The target is a cupin domain-containing protein from Synergistales, possibly one domain of it: MTILKQSSEGVTRENMKGGSGKATFYYVPIPDDDGAITMASRIELEPSASIGFHEHSDDEEVYAIVSGKGVFTDGTTETEVNPGDILLTRKGMSHSLKNTGNSKLVFFAVIAKK

The starting design is an 88-residue minibinder: MSIKEQAIKAVEELFKKINKEELAEKILKEAEEAEEKKGPSFFLSYLLNVLDDFQDKSKNKEDIRKIKKGMQFLNYLALAEQKEEKNQ

The site runs from the target's Glu9 to Lys17, a short strand flanked by loops. The binder's helix 3 meets target Arg13, Glu14, Asn15 and Lys17, while helix 4 covers target Glu9 to Thr12. Every structure and binding verdict here is computed; none is measured. The starting design is the first lead, and all mutations are in the binder.

Problem: A candidate changes Ser41 to Arg, Asn49 to Trp and Lys59 to Tyr. In helix 3, Ser41 hydrogen-bonds to target Glu14, and Asn49 to target Arg13 and nearby backbone. Lys59, in a loop, has no steady partner. Would this help or hurt predicted binding?

Solution: Hurt, badly. No reliable complex emerges. Bulky side chains may not fit where small polar ones bond to the strand.

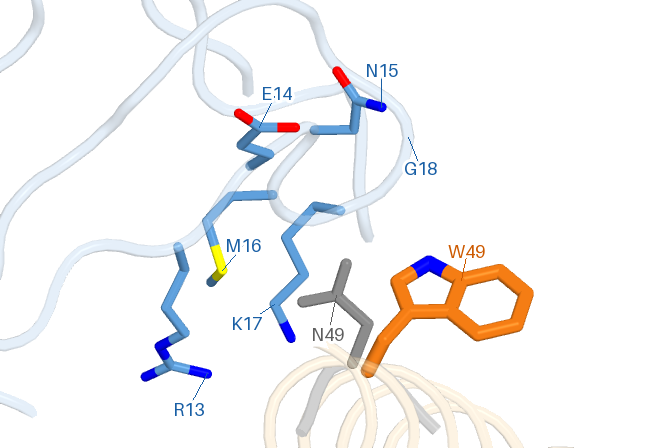
Asn49 to Trp beside target Arg13 to Gly18, with the old side chain gray, the new one orange and the target blue. Dashes in these pictures mark polar contacts in a single prediction; the description keeps to bonds found in a majority of the models.

Problem: Neither Ile64 nor Lys69, in helix 4, steadily touches the target. Would I regret ordering Ile64 to Phe with Lys69 to Arg?

Solution: No, predicted binding improves, and this becomes the current lead. Phe64 lies against target Thr38 and Lys113, while Arg69 grazes target Asp32. The ring plausibly extends the interface, though either mutation could contribute.

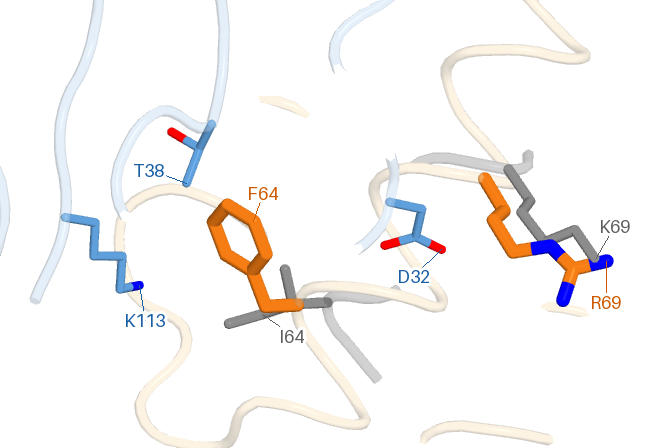
Ile64 to Phe and Lys69 to Arg near target Asp32, Thr38 and Lys113.

Problem: Phe42 and Ser45 rest against target Glu14, and Ser45 and Asn49 hydrogen-bond to the target's backbone. Could Phe42 to Lys, Ser45 to Gln and Asn49 to Val boost affinity?

Solution: No, predicted binding falls sharply, with no dependable placement. Valine's side chain cannot hydrogen-bond, and glutamine may be too long to replace serine.

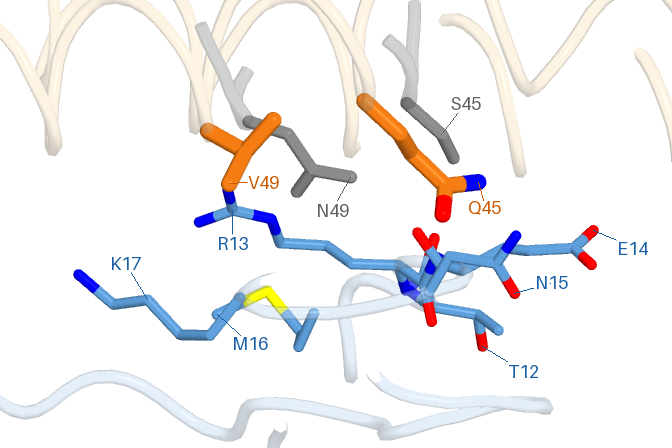
Asn49 to Val and Ser45 to Gln, overlaid on the lead's pose beside target Thr12 to Lys17.

Problem: In helix 4, Arg65 forms a salt bridge with target Asp32, and Leu79 covers target Glu9 and Val11. Is a candidate with Arg65 to Gln and Leu79 to Met predicted to bind more strongly?

Solution: No, it appears far weaker. Met79 keeps leucine's partners, but Gln65 only brushes target Asp32 and Asp33, and binder Lys83 loses target Glu9. Removing a positive charge beside this acidic loop is a plausible cause.

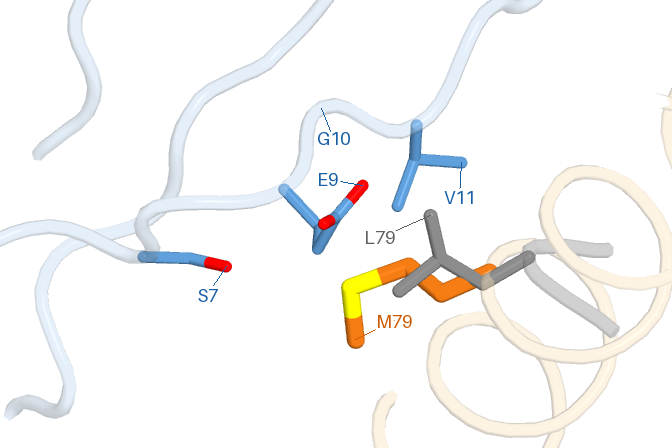
Leu79 to Met near target Ser7, Glu9, Gly10 and Val11.

Problem: Leu48, in helix 3, lies against target Arg13 and bonds to it through its backbone. Lys83 pairs with target Glu9. Does Leu48 to Ala with Lys83 to Glu outperform the current lead?

Solution: No, they are predicted to perform alike. Ala48 still touches target Arg13, while Glu83 puts like charges together. Binder Asn49 trades target Arg13 for Met16 and Lys17, and binder Asn75 picks up that arginine, which may compensate.

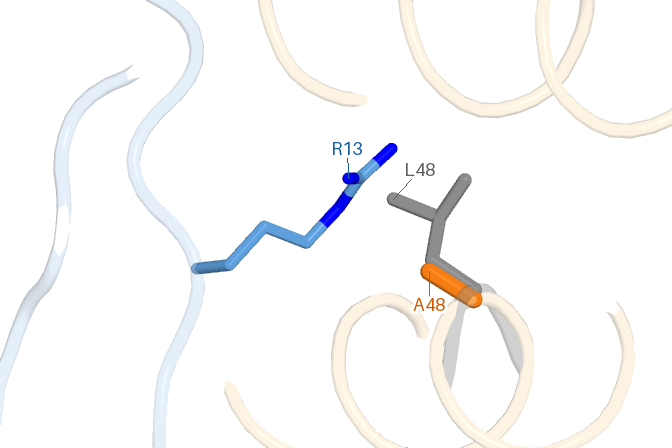
Leu48 to Ala beside target Arg13.

Problem: Gln82, in helix 4, hydrogen-bonds to the backbone of target Gly10 and Thr12, and Lys83 pairs with target Glu9. Is Gln82 to Ile with Lys83 to Arg worse than the current lead?

Solution: Yes, predicted binding is far worse, and no convincing complex forms. Arginine preserves the charge, so suspicion falls on isoleucine, which cannot replace the amide's hydrogen bonds.

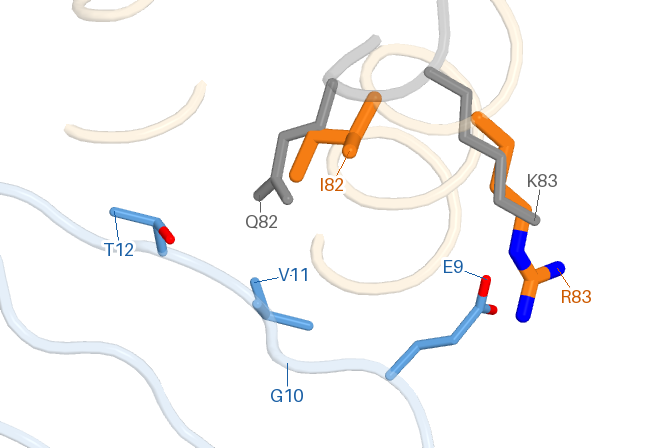
Gln82 to Ile and Lys83 to Arg, overlaid on the lead's pose beside target Glu9 to Thr12.

Problem: Ser45 bonds to the backbone of target Glu14, and Lys61, in helix 4, pairs with target Asp34. Would Ser45 to Thr with Lys61 to Arg help or hurt?

Solution: Neither, really, in the prediction. Arg61 bonds to the backbone of target Asp33 and Gly35, but binder positions 41 and 45 both lose their hydrogen bonds to target Glu14. Gain and loss may cancel.

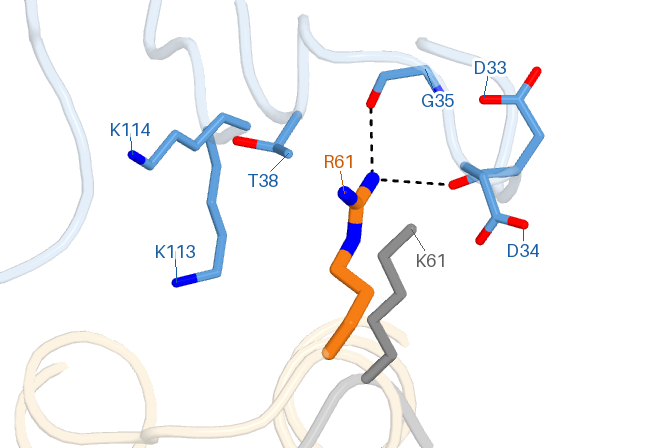
Lys61 to Arg near target Asp33, Asp34, Gly35 and Lys113.

Problem: Lys61 and Lys83 form salt bridges with target Asp34 and Glu9, respectively. Would I regret ordering Lys61 to Arg with Lys83 to Arg?

Solution: No, predicted binding improves, making this the current lead. Arg61 again reaches the backbone of target Asp33 and Gly35, probably because arginine offers several hydrogen-bond donors, and Arg83 keeps its salt bridge. Since Arg83 is tolerated, Ile82 looks more responsible for the earlier collapse.

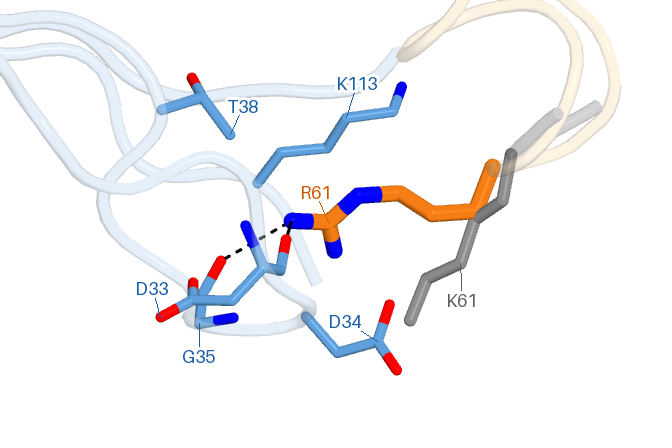
Lys61 to Arg beside target Asp33, Asp34, Gly35 and Thr38.

Problem: Phe42 and Ser45 contact target Glu14, and Leu79 covers target Glu9 and Val11. Could Phe42 to Lys, Ser45 to His and Leu79 to Tyr boost affinity?

Solution: No, predicted binding drops steeply, and the binder finds no trustworthy position. The new rings may crowd the strand, although the loss of Phe42 could also be responsible.

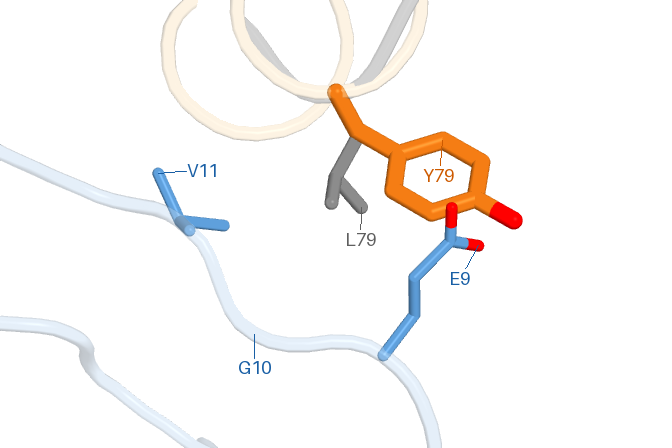
Leu79 to Tyr, overlaid on the lead's pose beside target Glu9, Gly10 and Val11.

Problem: Phe42 rests on target Glu14, Leu48 on target Arg13, and Leu79 on target Glu9 and Val11. Is Phe42 to Glu, Leu48 to Val and Leu79 to Lys predicted to bind more strongly?

Solution: No, it appears much weaker. Val48 and Lys79 keep those neighbors, and Lys79 adds a bond to target Ser7. However, Glu42 faces target Glu14, and binder Ser41 and Asn49 lose hydrogen bonds. Charge repulsion may be unsettling helix 3.

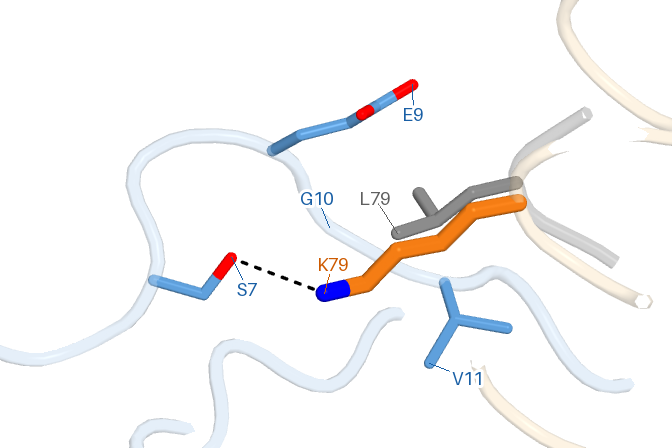
Leu79 to Lys near target Ser7, Glu9 and Val11.

Problem: Lys38, in helix 2, grazes target Asn15, and Phe42 rests on target Glu14. Asp56, in helix 3, contacts target Lys17 and Ser57 and lies near target Asp59. Does Lys38 to Arg, Phe42 to Tyr and Asp56 to Asn outperform the current lead?

Solution: No, it is predicted to underperform severely, with no credible complex. The contacts offer no clear explanation for such conservative mutations, though every candidate replacing Phe42 so far has fared poorly.

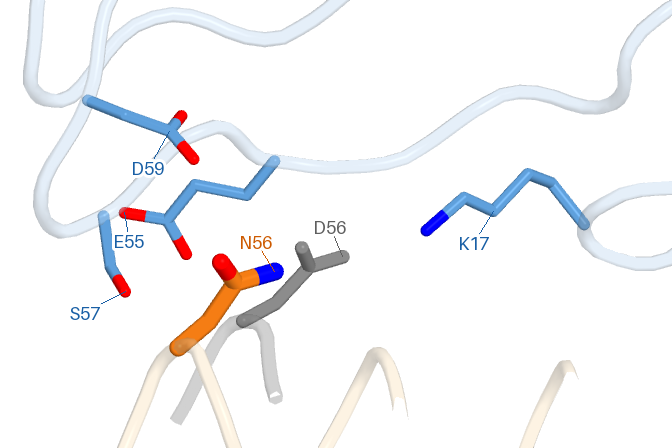
Asp56 to Asn, overlaid on the lead's pose near target Lys17, Ser57 and Asp59.

Problem: Leu48 lies against target Arg13, while Asp52, also in helix 3, pairs with that arginine and touches target Lys17. Is Leu48 to Tyr with Asp52 to Tyr worse than the current lead?

Solution: Yes, it is predicted to be worse. Tyr48 reaches target Met16 and Tyr27, but Tyr52 forms no salt bridge, and binder Ser41, Ser45 and Asn49 each lose a hydrogen bond. The added bulk may shift helix 3.

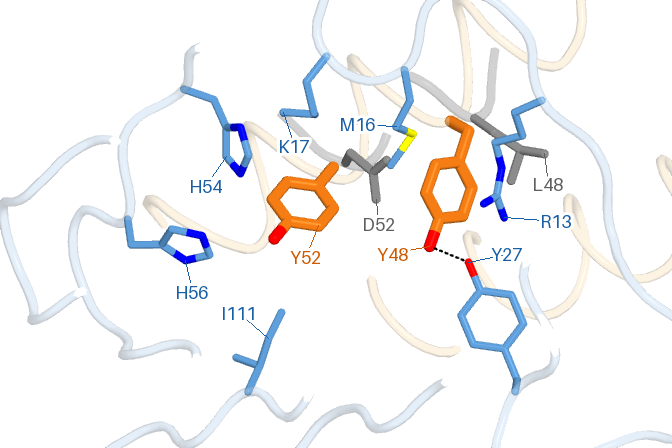
Asp52 to Tyr and Leu48 to Tyr near target Arg13, Met16, Lys17 and Tyr27.

Problem: Leu48 contacts target Arg13, and Lys68, in helix 4, bonds to the backbone of target Thr38. Would Leu48 to Glu with Lys68 to Glu help or hurt?

Solution: Hurt, greatly, in the prediction. Glu48 gains a salt bridge to target Arg13, but binder Asn49 and Asp52 lose their bonds to it, so the arginine seems merely to swap partners. Glu68 hardly reaches target Thr38, and its charge probably suits the nearby acidic loop poorly.

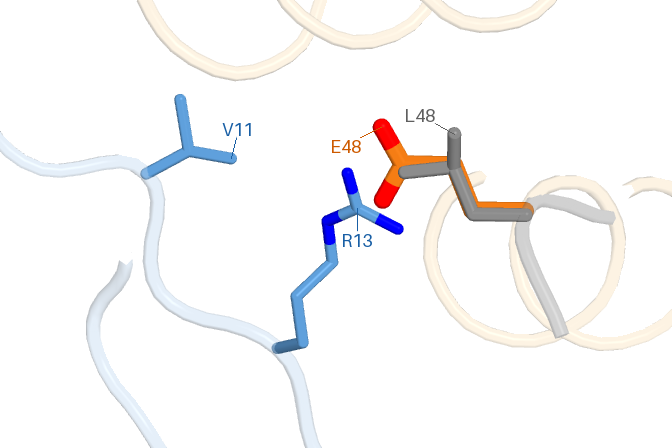
Leu48 to Glu beside target Val11 and Arg13.

Problem: Leu48 contacts target Arg13, and Gln82 bonds to the backbone of target Gly10 and Thr12. Would I regret ordering Leu48 to Trp with Gln82 to Ser?

Solution: Probably; predicted binding gets much worse. Ser82 seems too short to reach the target. Trp48 adds contact with target Met16, but binder Ser41, Ser45 and Asn49 lose the same bonds as in the Tyr48 candidate.

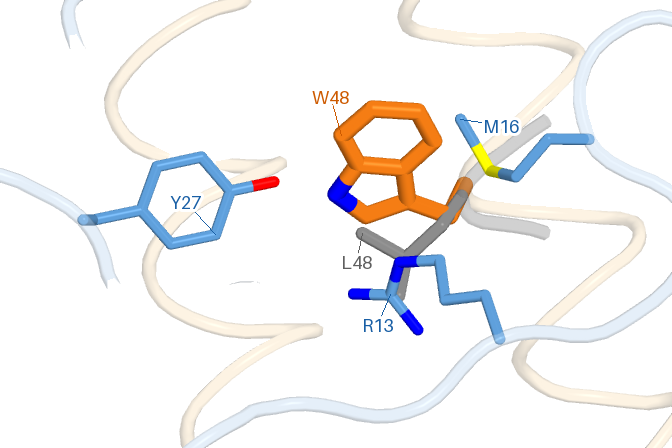
Leu48 to Trp near target Arg13, Met16 and Tyr27.

Problem: In helix 4, Phe64 lies against target Thr38 and Lys113, and Asn75 against target Val11 and Tyr27. Could Phe64 to Tyr with Asn75 to Leu boost affinity?

Solution: No, predicted binding stays level. Both keep their neighbors, and Tyr64 adds a hydrogen bond to target Thr38. Similar shapes may explain the similar result.

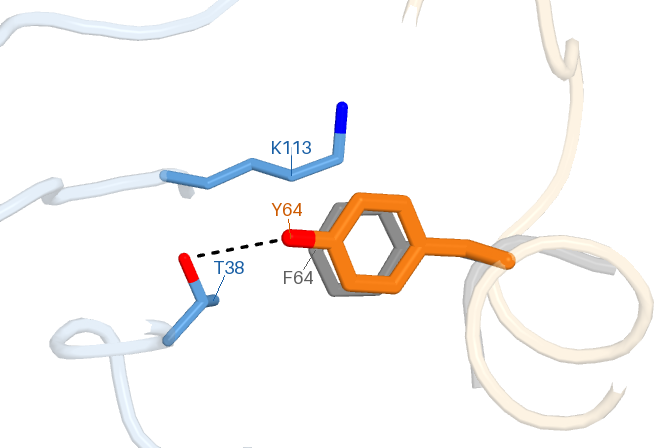
Phe64 to Tyr beside target Thr38 and Lys113.

Problem: Asn49 bonds to target Arg13 and nearby backbone. Ser58, in a loop, grazes target Asp58 and Lys113, and Ala78, in helix 4, grazes target Val11. Is Asn49 to Asp, Ser58 to Thr and Ala78 to Val predicted to bind more strongly?

Solution: Yes, it appears stronger and becomes the current lead. Asp49 forms a salt bridge with target Arg13 and bonds to target Lys17's backbone. Thr58's backbone bonds to target Lys113, and Val78 settles against target Val11. Matched charge and fuller packing may both help, outweighing binder Asp56's lost bridge to target Lys17.

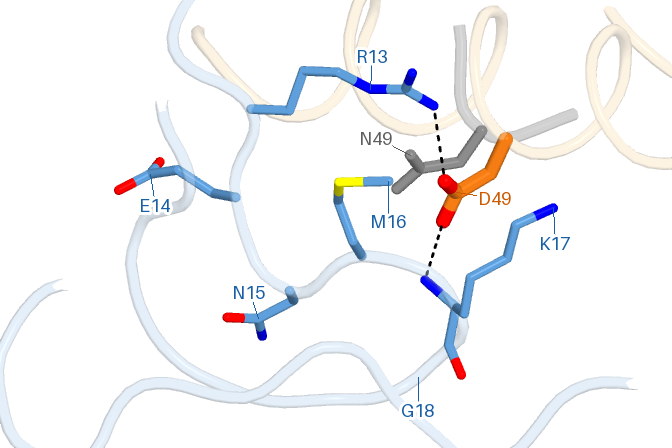
Asn49 to Asp beside target Arg13, Met16 and Lys17.

Problem: Leu48 contacts target Arg13, while Lys68 now only brushes target Ile30, Pro31, Asp32 and Thr38. Does Leu48 to Tyr with Lys68 to Leu outperform the current lead?

Solution: No, it is predicted to fall far short. Tyr48 bonds to target Tyr27, but binder Ser41 and Ser45 again lose their bonds to target Glu14, suggesting that a large ring displaces the helix. Leu68 also removes a positive charge near the acidic loop.

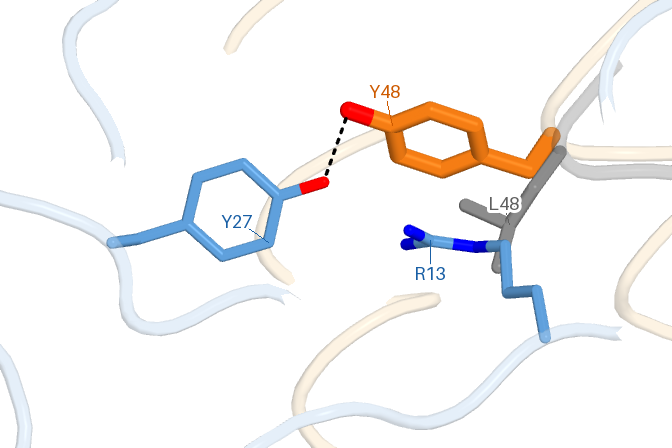
Leu48 to Tyr beside target Arg13 and Tyr27.

Problem: Binder Asp56 contacts target His56, Ser57, Asp58 and Lys113 and sits near the like-charged target Asp59. Leu79 covers target Glu9 and Val11. Is Asp56 to His with Leu79 to Ile worse than the current lead?

Solution: No, it is predicted to be better and takes the lead. The new histidine hydrogen-bonds to target Asp59, binder Asp53 pairs with target Lys17, and Ile79 keeps leucine's partners. Relief of charge repulsion is a plausible reason, though neither mutation is tried alone.

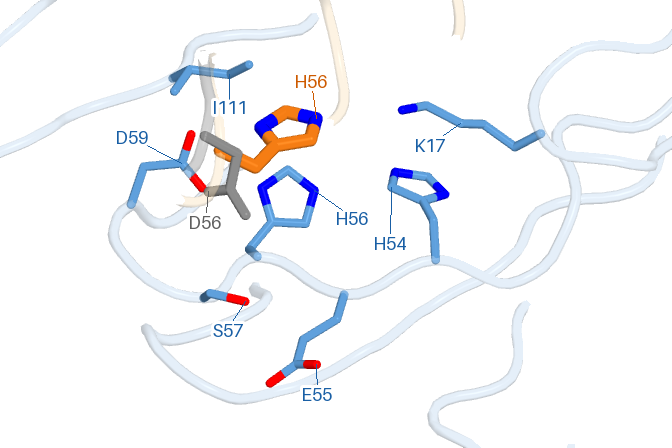
Asp56 to His near target Lys17, His56, Ser57 and Asp59.

That candidate is the best overall, with a confidently modelled interface and far better predicted binding than the start. It carries Asp49, His56, Thr58, Arg61, Phe64, Arg69, Val78, Ile79 and Arg83: MSIKEQAIKAVEELFKKINKEELAEKILKEAEEAEEKKGPSFFLSYLLDVLDDFQHKTKNREDFRKIKRGMQFLNYLVIAEQREEKNQ

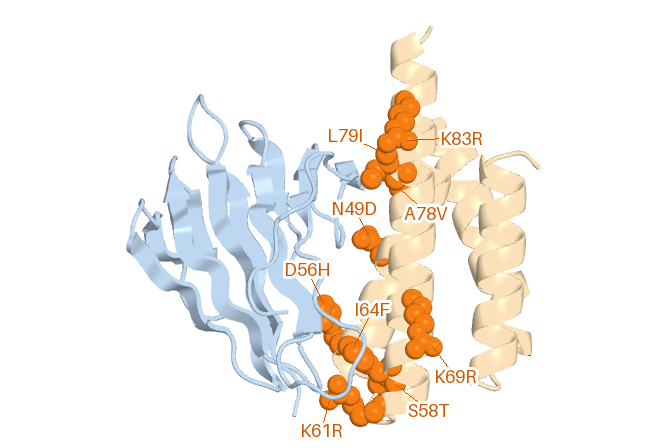
The final complex, with the target pale blue, the binder pale orange and side chains that differ from the start as orange spheres.

Along helix 3, the predictions favor small serines at 41 and 45 and phenylalanine at 42 against target Glu14, leucine at 48, and aspartates at 49, 52 and 53 facing target Arg13 and Lys17. Histidine at 56 suits the target's acidic Asp58 and Asp59.

Along helix 4, they favor positive side chains at 61, 65, 68 and 69 around the target's Asp32 to Asp34 loop, an aromatic ring at 64, branched hydrophobic residues at 78 and 79 over target Val11, and glutamine at 82 for the target's backbone. Arginine at 83 pairs with target Glu9, though that bridge appears dispensable.

They disfavor replacing Phe42 or Gln82, placing large rings at 48, and removing positive charge near the acidic loop. Because mutations always come in groups, these preferences are inferences, but new contacts repeatedly disappoint when they cost hydrogen bonds to the target's strand.